We began with a nanobody of 115 residues, lying against a largely helical patch of its target, a FeoC-type helix-turn-helix transcriptional regulator domain protein from Gilliamella. All structures and outcomes here were computed, with no affinity measurements behind them.

The target: MQGDNLASFIIMLVTSIRDYVQLKGRTDLQDIARHFRIPNSATVQMLDFWIKKGCIQQLTIEDNQTACKLNQCKTCAGCNVYQQIVYVWLNK

The starting nanobody: QLQLVESGGGLVQAGGSMRLSCAASRNVRFYTWGWHRQAPGKQRELVAKIDDYGTRYADSVKGRFTISRDNTKNTVYLQMNSLKVEDTAVYYCAAISDDNDAFYWGQGTQVTVSS

A model of the two together, with the target as the first chain:
Amino acid sequence: MQGDNLASFIIMLVTSIRDYVQLKGRTDLQDIARHFRIPNSATVQMLDFWIKKGCIQQLTIEDNQTACKLNQCKTCAGCNVYQQIVYVWLNK
Amino acid sequence: QLQLVESGGGLVQAGGSMRLSCAASRNVRFYTWGWHRQAPGKQRELVAKIDDYGTRYADSVKGRFTISRDNTKNTVYLQMNSLKVEDTAVYYCAAISDDNDAFYWGQGTQVTVSS
């Protein structure tokens, strides 16, 4: 019966992502997504759980070299908004 | 193939002390180490972390547990004092390597605190 519950698998993955961010202290979205081999959008959703719990903070790093911030890019196909997202573990 | 190997677990009376060790099977530098635990029916939690900037502890163990490391032996330690029954769990070490940012877990060691 092991591994039959999709909810258990998702809980383990979400928990493993927390452990990774907690141990690193600070890491970007692409590092997390690459490490766990999941899409950027799914990774953001899983981290939102921990952000709502108040243990992880999402930061957006402004990059003066890109035109995607503030909707200045004609098409965002050439802009990767996920490159600018960083997650920080919140210690009290 | 690199493995983290925990040792030092076992049975101990409440109020007692125990020291856990975790050593890497190869000579690889780790920039952060953690001790985690998982009690029956609970989620795994980080109890102590050590990196190049210092140490941090879970509130439930602060003042009772001390994490330390010996970089020359690629080993991390957890000194556990004033043990309580609620400290009963499987303890896992974890580390992130310098050379490729790889995330490693040990297989765990049982710590049982009897009243």

Numbering ran sequentially along each chain, not by an antibody scheme. Around the target's Leu23 gathered the binder's Thr32 from CDR1, Lys49 from CDR2, and Ile96 and Phe103 from CDR3. The binder's Asp101 formed a salt bridge with target Lys24, and its Arg56 reached target Asn91. The framework joined in too, with Arg44 and Trp105 meeting target Asp19, and Leu46 resting on target Gln22.

## Variant 1: R56Y and A95W

Binder Arg56, in CDR2, hydrogen-bonded to target Asn91, while Ala95, in CDR3, grazed target Leu23. With both made aromatic, the design underperformed the start in silico. No reliable pose emerged, so although added bulk was a plausible cause, neither mutation could be singled out.

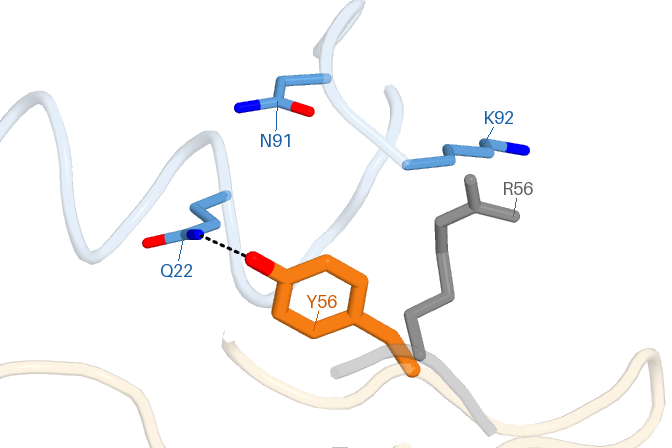
R56Y near target Gln22, Asn91 and Lys92, with the old side chain gray, the new one orange and target residues blue. These views use one predicted model apiece and draw its polar contacts as dashes; the text follows the consensus of the predictions, so the two can differ.

## Variant 2: D101L

Binder Asp101 paired with target Lys24 but also sat near the like charge of target Asp31. Leucine, which removed both attraction and repulsion, came out behind in the prediction. The binder could not be placed with confidence, suggesting that the salt bridge mattered more here.

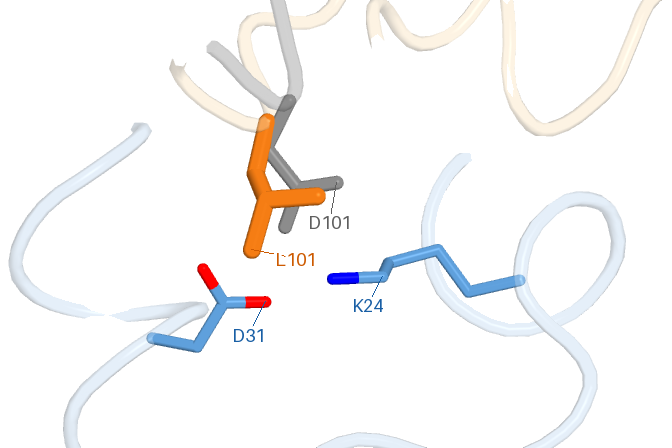
D101L beside target Lys24 and Asp31.

## Variant 3: R56N

This mutation put a shorter, neutral side chain where binder Arg56 lay against target Asn91. The prediction was essentially unchanged, and the start remained the running best. Asparagine only brushed Asn91, so that hydrogen bond apparently contributed little.

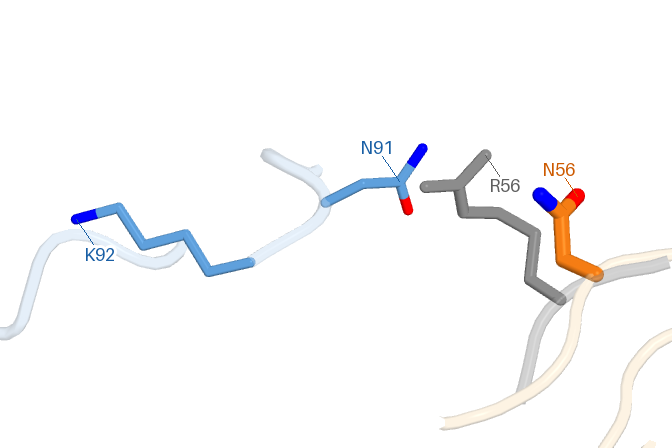
R56N with target Asn91 and Lys92.

## Variant 4: T32M and F103N

Binder Thr32 hydrogen-bonded to the backbone of target Leu23, and Phe103 nestled against target Tyr20, Leu23 and His35. With methionine and asparagine in their places, the modelled interaction got weaker. The pose became uncertain, perhaps through loss of the aromatic ring, though the two effects were not separated.

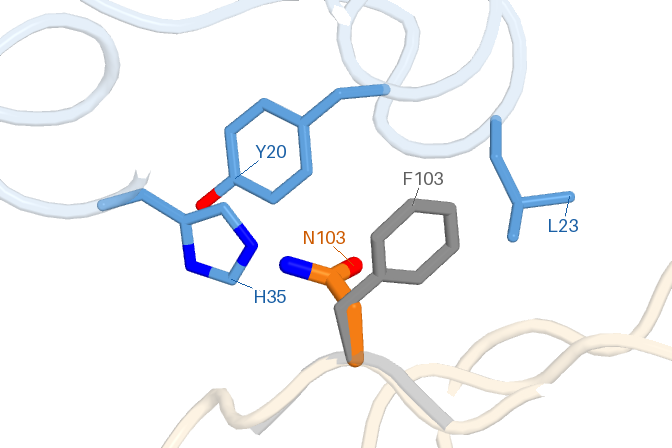
F103N overlaid on the earlier pose, with target Tyr20, Leu23 and His35.

## Variant 5: I96D

Binder Ile96 leaned on target Leu23 and Lys24, one nonpolar and one positive. Aspartate there was computed to be unfavorable. No dependable pose remained; pressing a charge against leucine probably cost more than the lysine could repay.

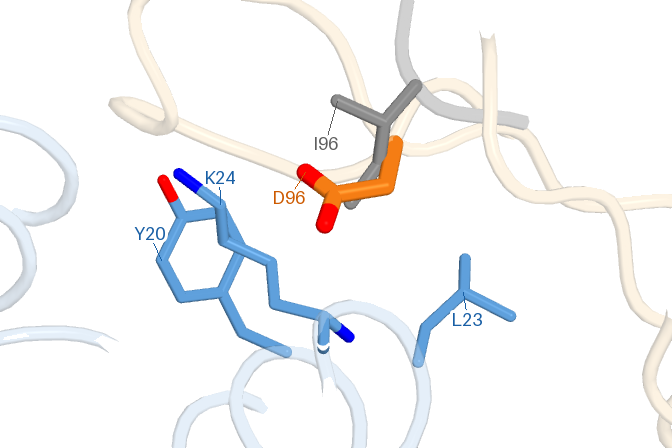
I96D overlaid on the earlier pose, with target Tyr20, Leu23 and Lys24.

## Variant 6: F30P

Binder Phe30, in CDR1, had no lasting contact with the target. The proline variant outperformed the start in silico and became the running best. Proline made no steady contact either, and nearby Thr32 lost its hydrogen bond and packing with target Leu23. The contacts did not explain the gain, although proline may have restrained the loop.

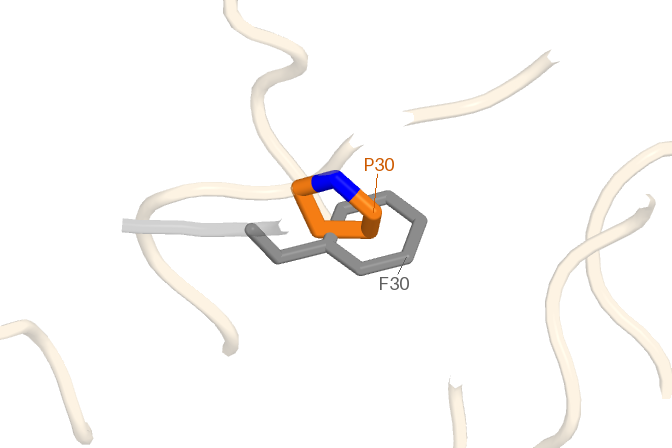
F30P, with no target residue near enough to draw.

## Variant 7: D101L

With Pro30 in place, binder Asp101 still bridged to target Lys24, near target Asp31. Changing it to leucine made the modelled interaction much weaker. There was no trustworthy pose, again consistent with a need for that charge pair.

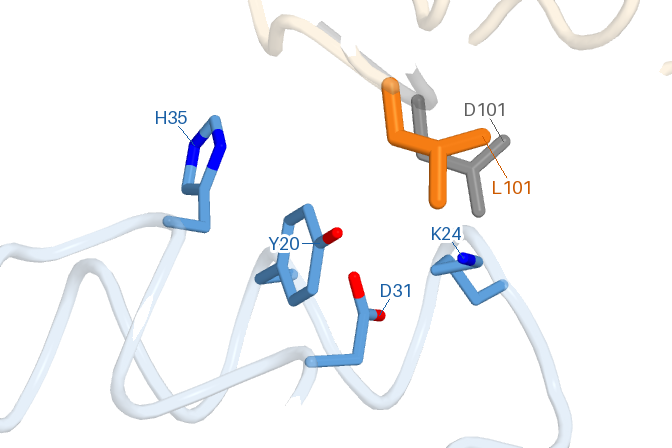
D101L among target Tyr20, Lys24, Asp31 and His35.

## Variant 8: T32V and A102G

Binder Thr32 now only skimmed target Leu23, as Ala102 in CDR3 did target His35. Together, valine and glycine came out ahead in the prediction, and both were carried forward. Val32 settled against Leu23, while Gly102 stayed in marginal contact with His35. A better nonpolar match was a reasonable explanation, but neither mutation was tested alone.

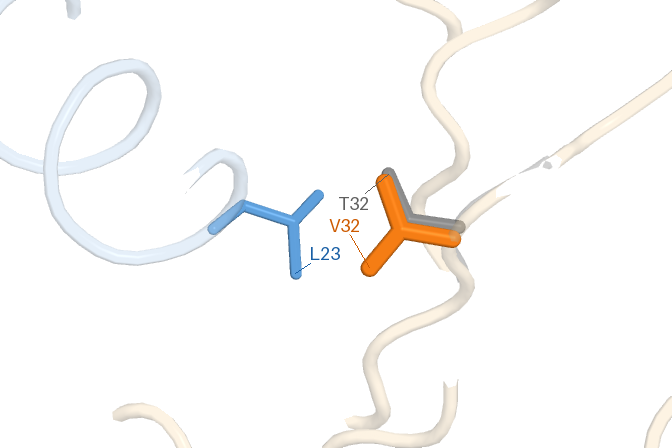
T32V next to target Leu23.

## Variant 9: R56N and D101L

In the new running best, Arg56 rested on target Asn91 and Asp101 kept its bridge to target Lys24. Replacing both was computed to be strongly unfavorable. Asn56 held no steady contact, and Leu101 merely grazed target His35, so two interactions seemed to have gone with little in return.

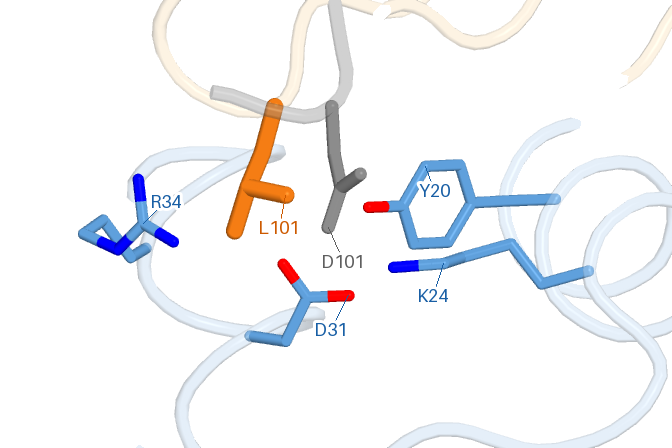
D101L with target Tyr20, Lys24, Asp31 and Arg34.

## Variant 10: D101L

Here only binder Asp101, the partner of target Lys24, was changed. This variant underperformed in silico, though less severely than the double mutant. Leu101 made a backbone hydrogen bond to target His35, which apparently could not make up for the salt bridge.

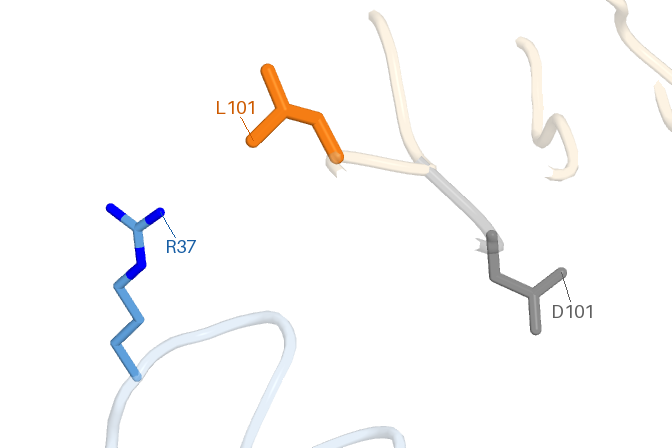
D101L with target Arg37, the old binder overlaid on the new pose.

## Variant 11: Y31D

Back in CDR1, binder Tyr31 lightly touched target Lys24. With aspartate, the modelled interaction got stronger, giving a new running best. The new residue had no stable contact itself, but CDR3 changed partners. Binder Asp98 took over the bridge to Lys24, close to the target's own Asp31, and binder Asp101 now lay against target Arg34. The benefit was therefore probably indirect.

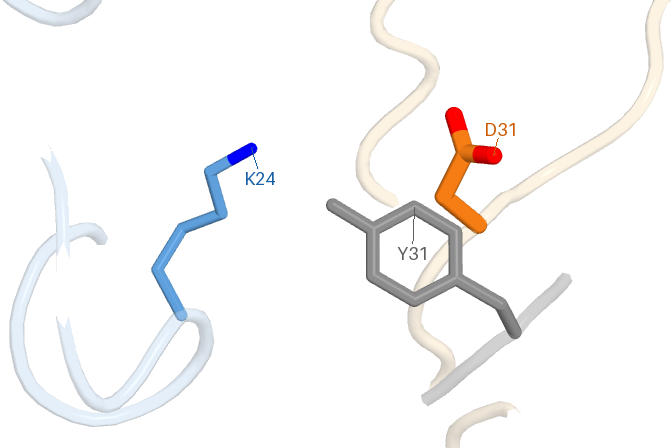
Y31D near target Lys24.

## Variant 12: D98G

Binder Asp98 now faced both the attraction of target Lys24 and the repulsion of target Asp31. Glycine came out behind in the prediction. It made no lasting contact, and binder Asp101 lost its packing on target Arg34, suggesting that the bridge also positioned the loop.

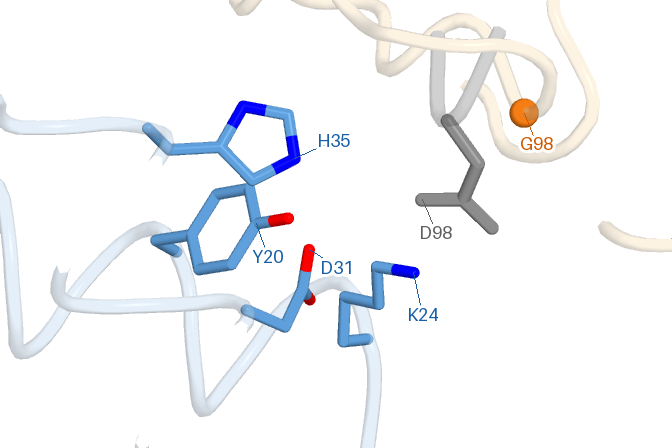
D98G with target Tyr20, Lys24, Asp31 and His35.

## Variant 13: F103M

By this stage, binder Phe103 lay against target Asp19, Tyr20 and Phe36. Methionine, also nonpolar, underperformed by a wide margin in silico. It kept the first two contacts but touched target Leu23 instead of Phe36. A flexible chain was presumably a poor substitute for a flat ring among aromatic neighbors.

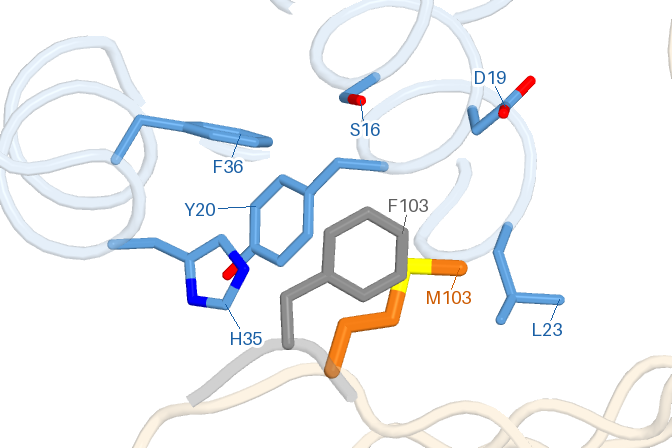
F103M amid target Ser16, Asp19, Tyr20, Leu23, His35 and Phe36.

## Variant 14: D101T

Binder Asp101 now rested on target Arg34 and His35, with a salt bridge to the arginine. Threonine was computed to be unfavorable. It scarcely reached His35, and binder Asp98 lost its bridge to target Lys24. New contacts, from binder Asn100 to Lys24 and binder Phe103 to His35, seemingly failed to compensate.

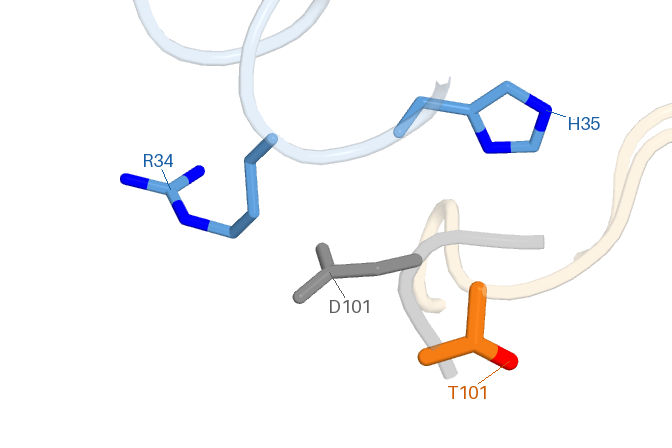
D101T beside target Arg34 and His35.

## Variant 15: D98Q

Glutamine offered a polar but uncharged group where binder Asp98 paired with target Lys24. The modelled interaction became far weaker. Gln98 found no steady partner, and binder Asp101 lost its packing on target Arg34, although Phe103 gained contact with target His35. Together with the glycine result, this pointed to the negative charge as the useful feature.

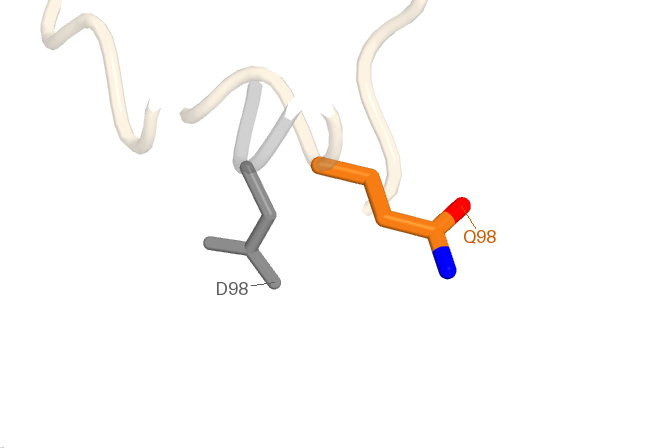
D98Q, the old binder overlaid on the new pose, with no target residue near enough to draw.

## Variant 16: F103L

Branched, nonpolar leucine replaced the binder ring that met target Asp19, Tyr20 and Phe36. It came out far behind in the prediction. Leu103 kept only Tyr20, and binder Asp101 lost its packing on target Arg34. Fresh contacts elsewhere, to target Gln22, Leu23 and His35, did not rescue it. As with methionine, the ring's reach to Phe36 was probably missed.

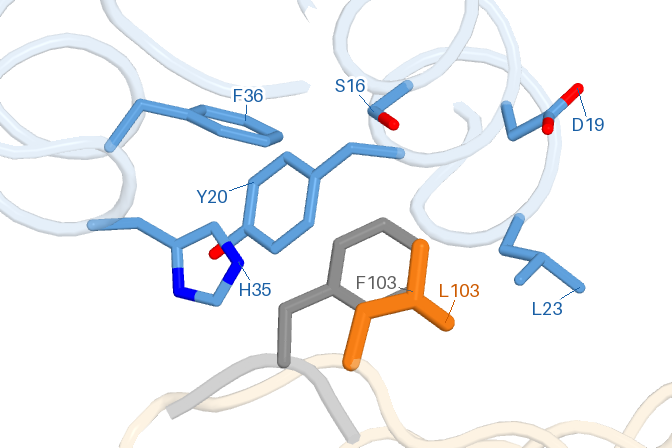
F103L amid target Ser16, Asp19, Tyr20, Leu23, His35 and Phe36.

## Variant 17: D101L

Binder Asp101 was salt-bridged to target Arg34 and lay against it and His35. Leucine outperformed the running best in silico and was kept. It retained the packing on both residues without the charge. Why the reversal? Most likely, binder Asp98 now satisfied target Lys24, freeing position 101 to cover the arginine's stalk and the histidine ring, which threonine may have been too short to do.

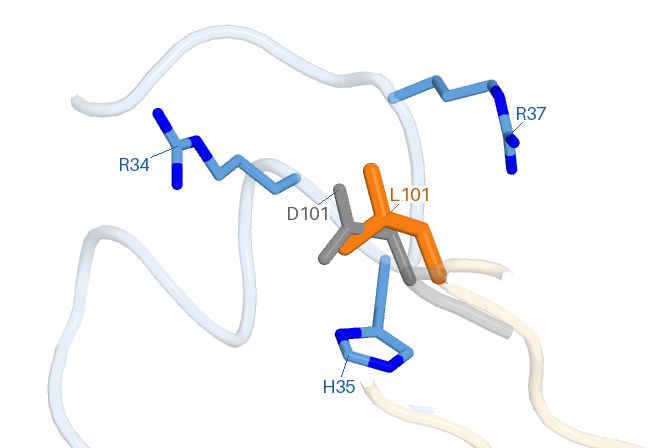
D101L with target Arg34, His35 and Arg37.

## Variant 18: K49F

Binder Lys49 lay along target Leu23 and hydrogen-bonded to the backbone of Leu23 and Lys24. Phenylalanine was computed to be highly unfavorable. No convincing pose survived, plausibly because the ring could not donate those hydrogen bonds.

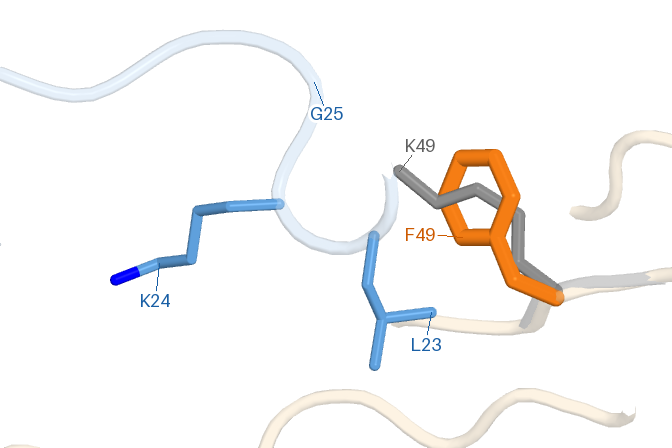
K49F overlaid on the earlier pose, with target Leu23, Lys24 and Gly25.

## What the predictions favored

The overall best was variant 17, carrying F30P, Y31D, T32V, D101L and A102G. It came out far ahead of the start in the prediction, with a confidently modelled interface.

Its sequence: QLQLVESGGGLVQAGGSMRLSCAASRNVRPDVWGWHRQAPGKQRELVAKIDDYGTRYADSVKGRFTISRDNTKNTVYLQMNSLKVEDTAVYYCAAISDDNLGFYWGQGTQVTVSS

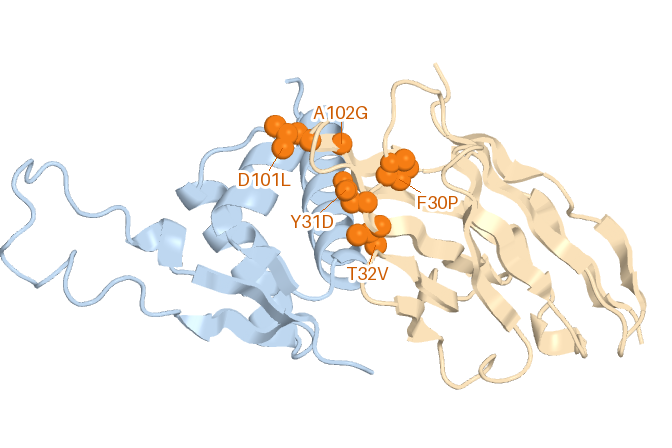
The whole final complex, with the target pale blue, the binder pale orange and side chains that differ from the start as orange spheres.

So what did this target want? Around its Leu23, the predictions favored nonpolar binder side chains, Ile96 and probably Val32, with Lys49 donating hydrogen bonds to the target backbone. They favored an aromatic ring at binder position 103, against target Tyr20 and Phe36, and an acidic partner for target Lys24, ultimately Asp98. Only with that partner in place did they prefer leucine at 101, against target Arg34 and His35. The framework contacts of Arg44, Leu46 and Trp105 persisted untested, while binder Pro30 and Asp31 helped without steadily touching the target.

The predictions argued against a charge like aspartate's at binder position 96, phenylalanine at 49, an aliphatic substitute at 103, and any mutation that left target Lys24 without its salt bridge.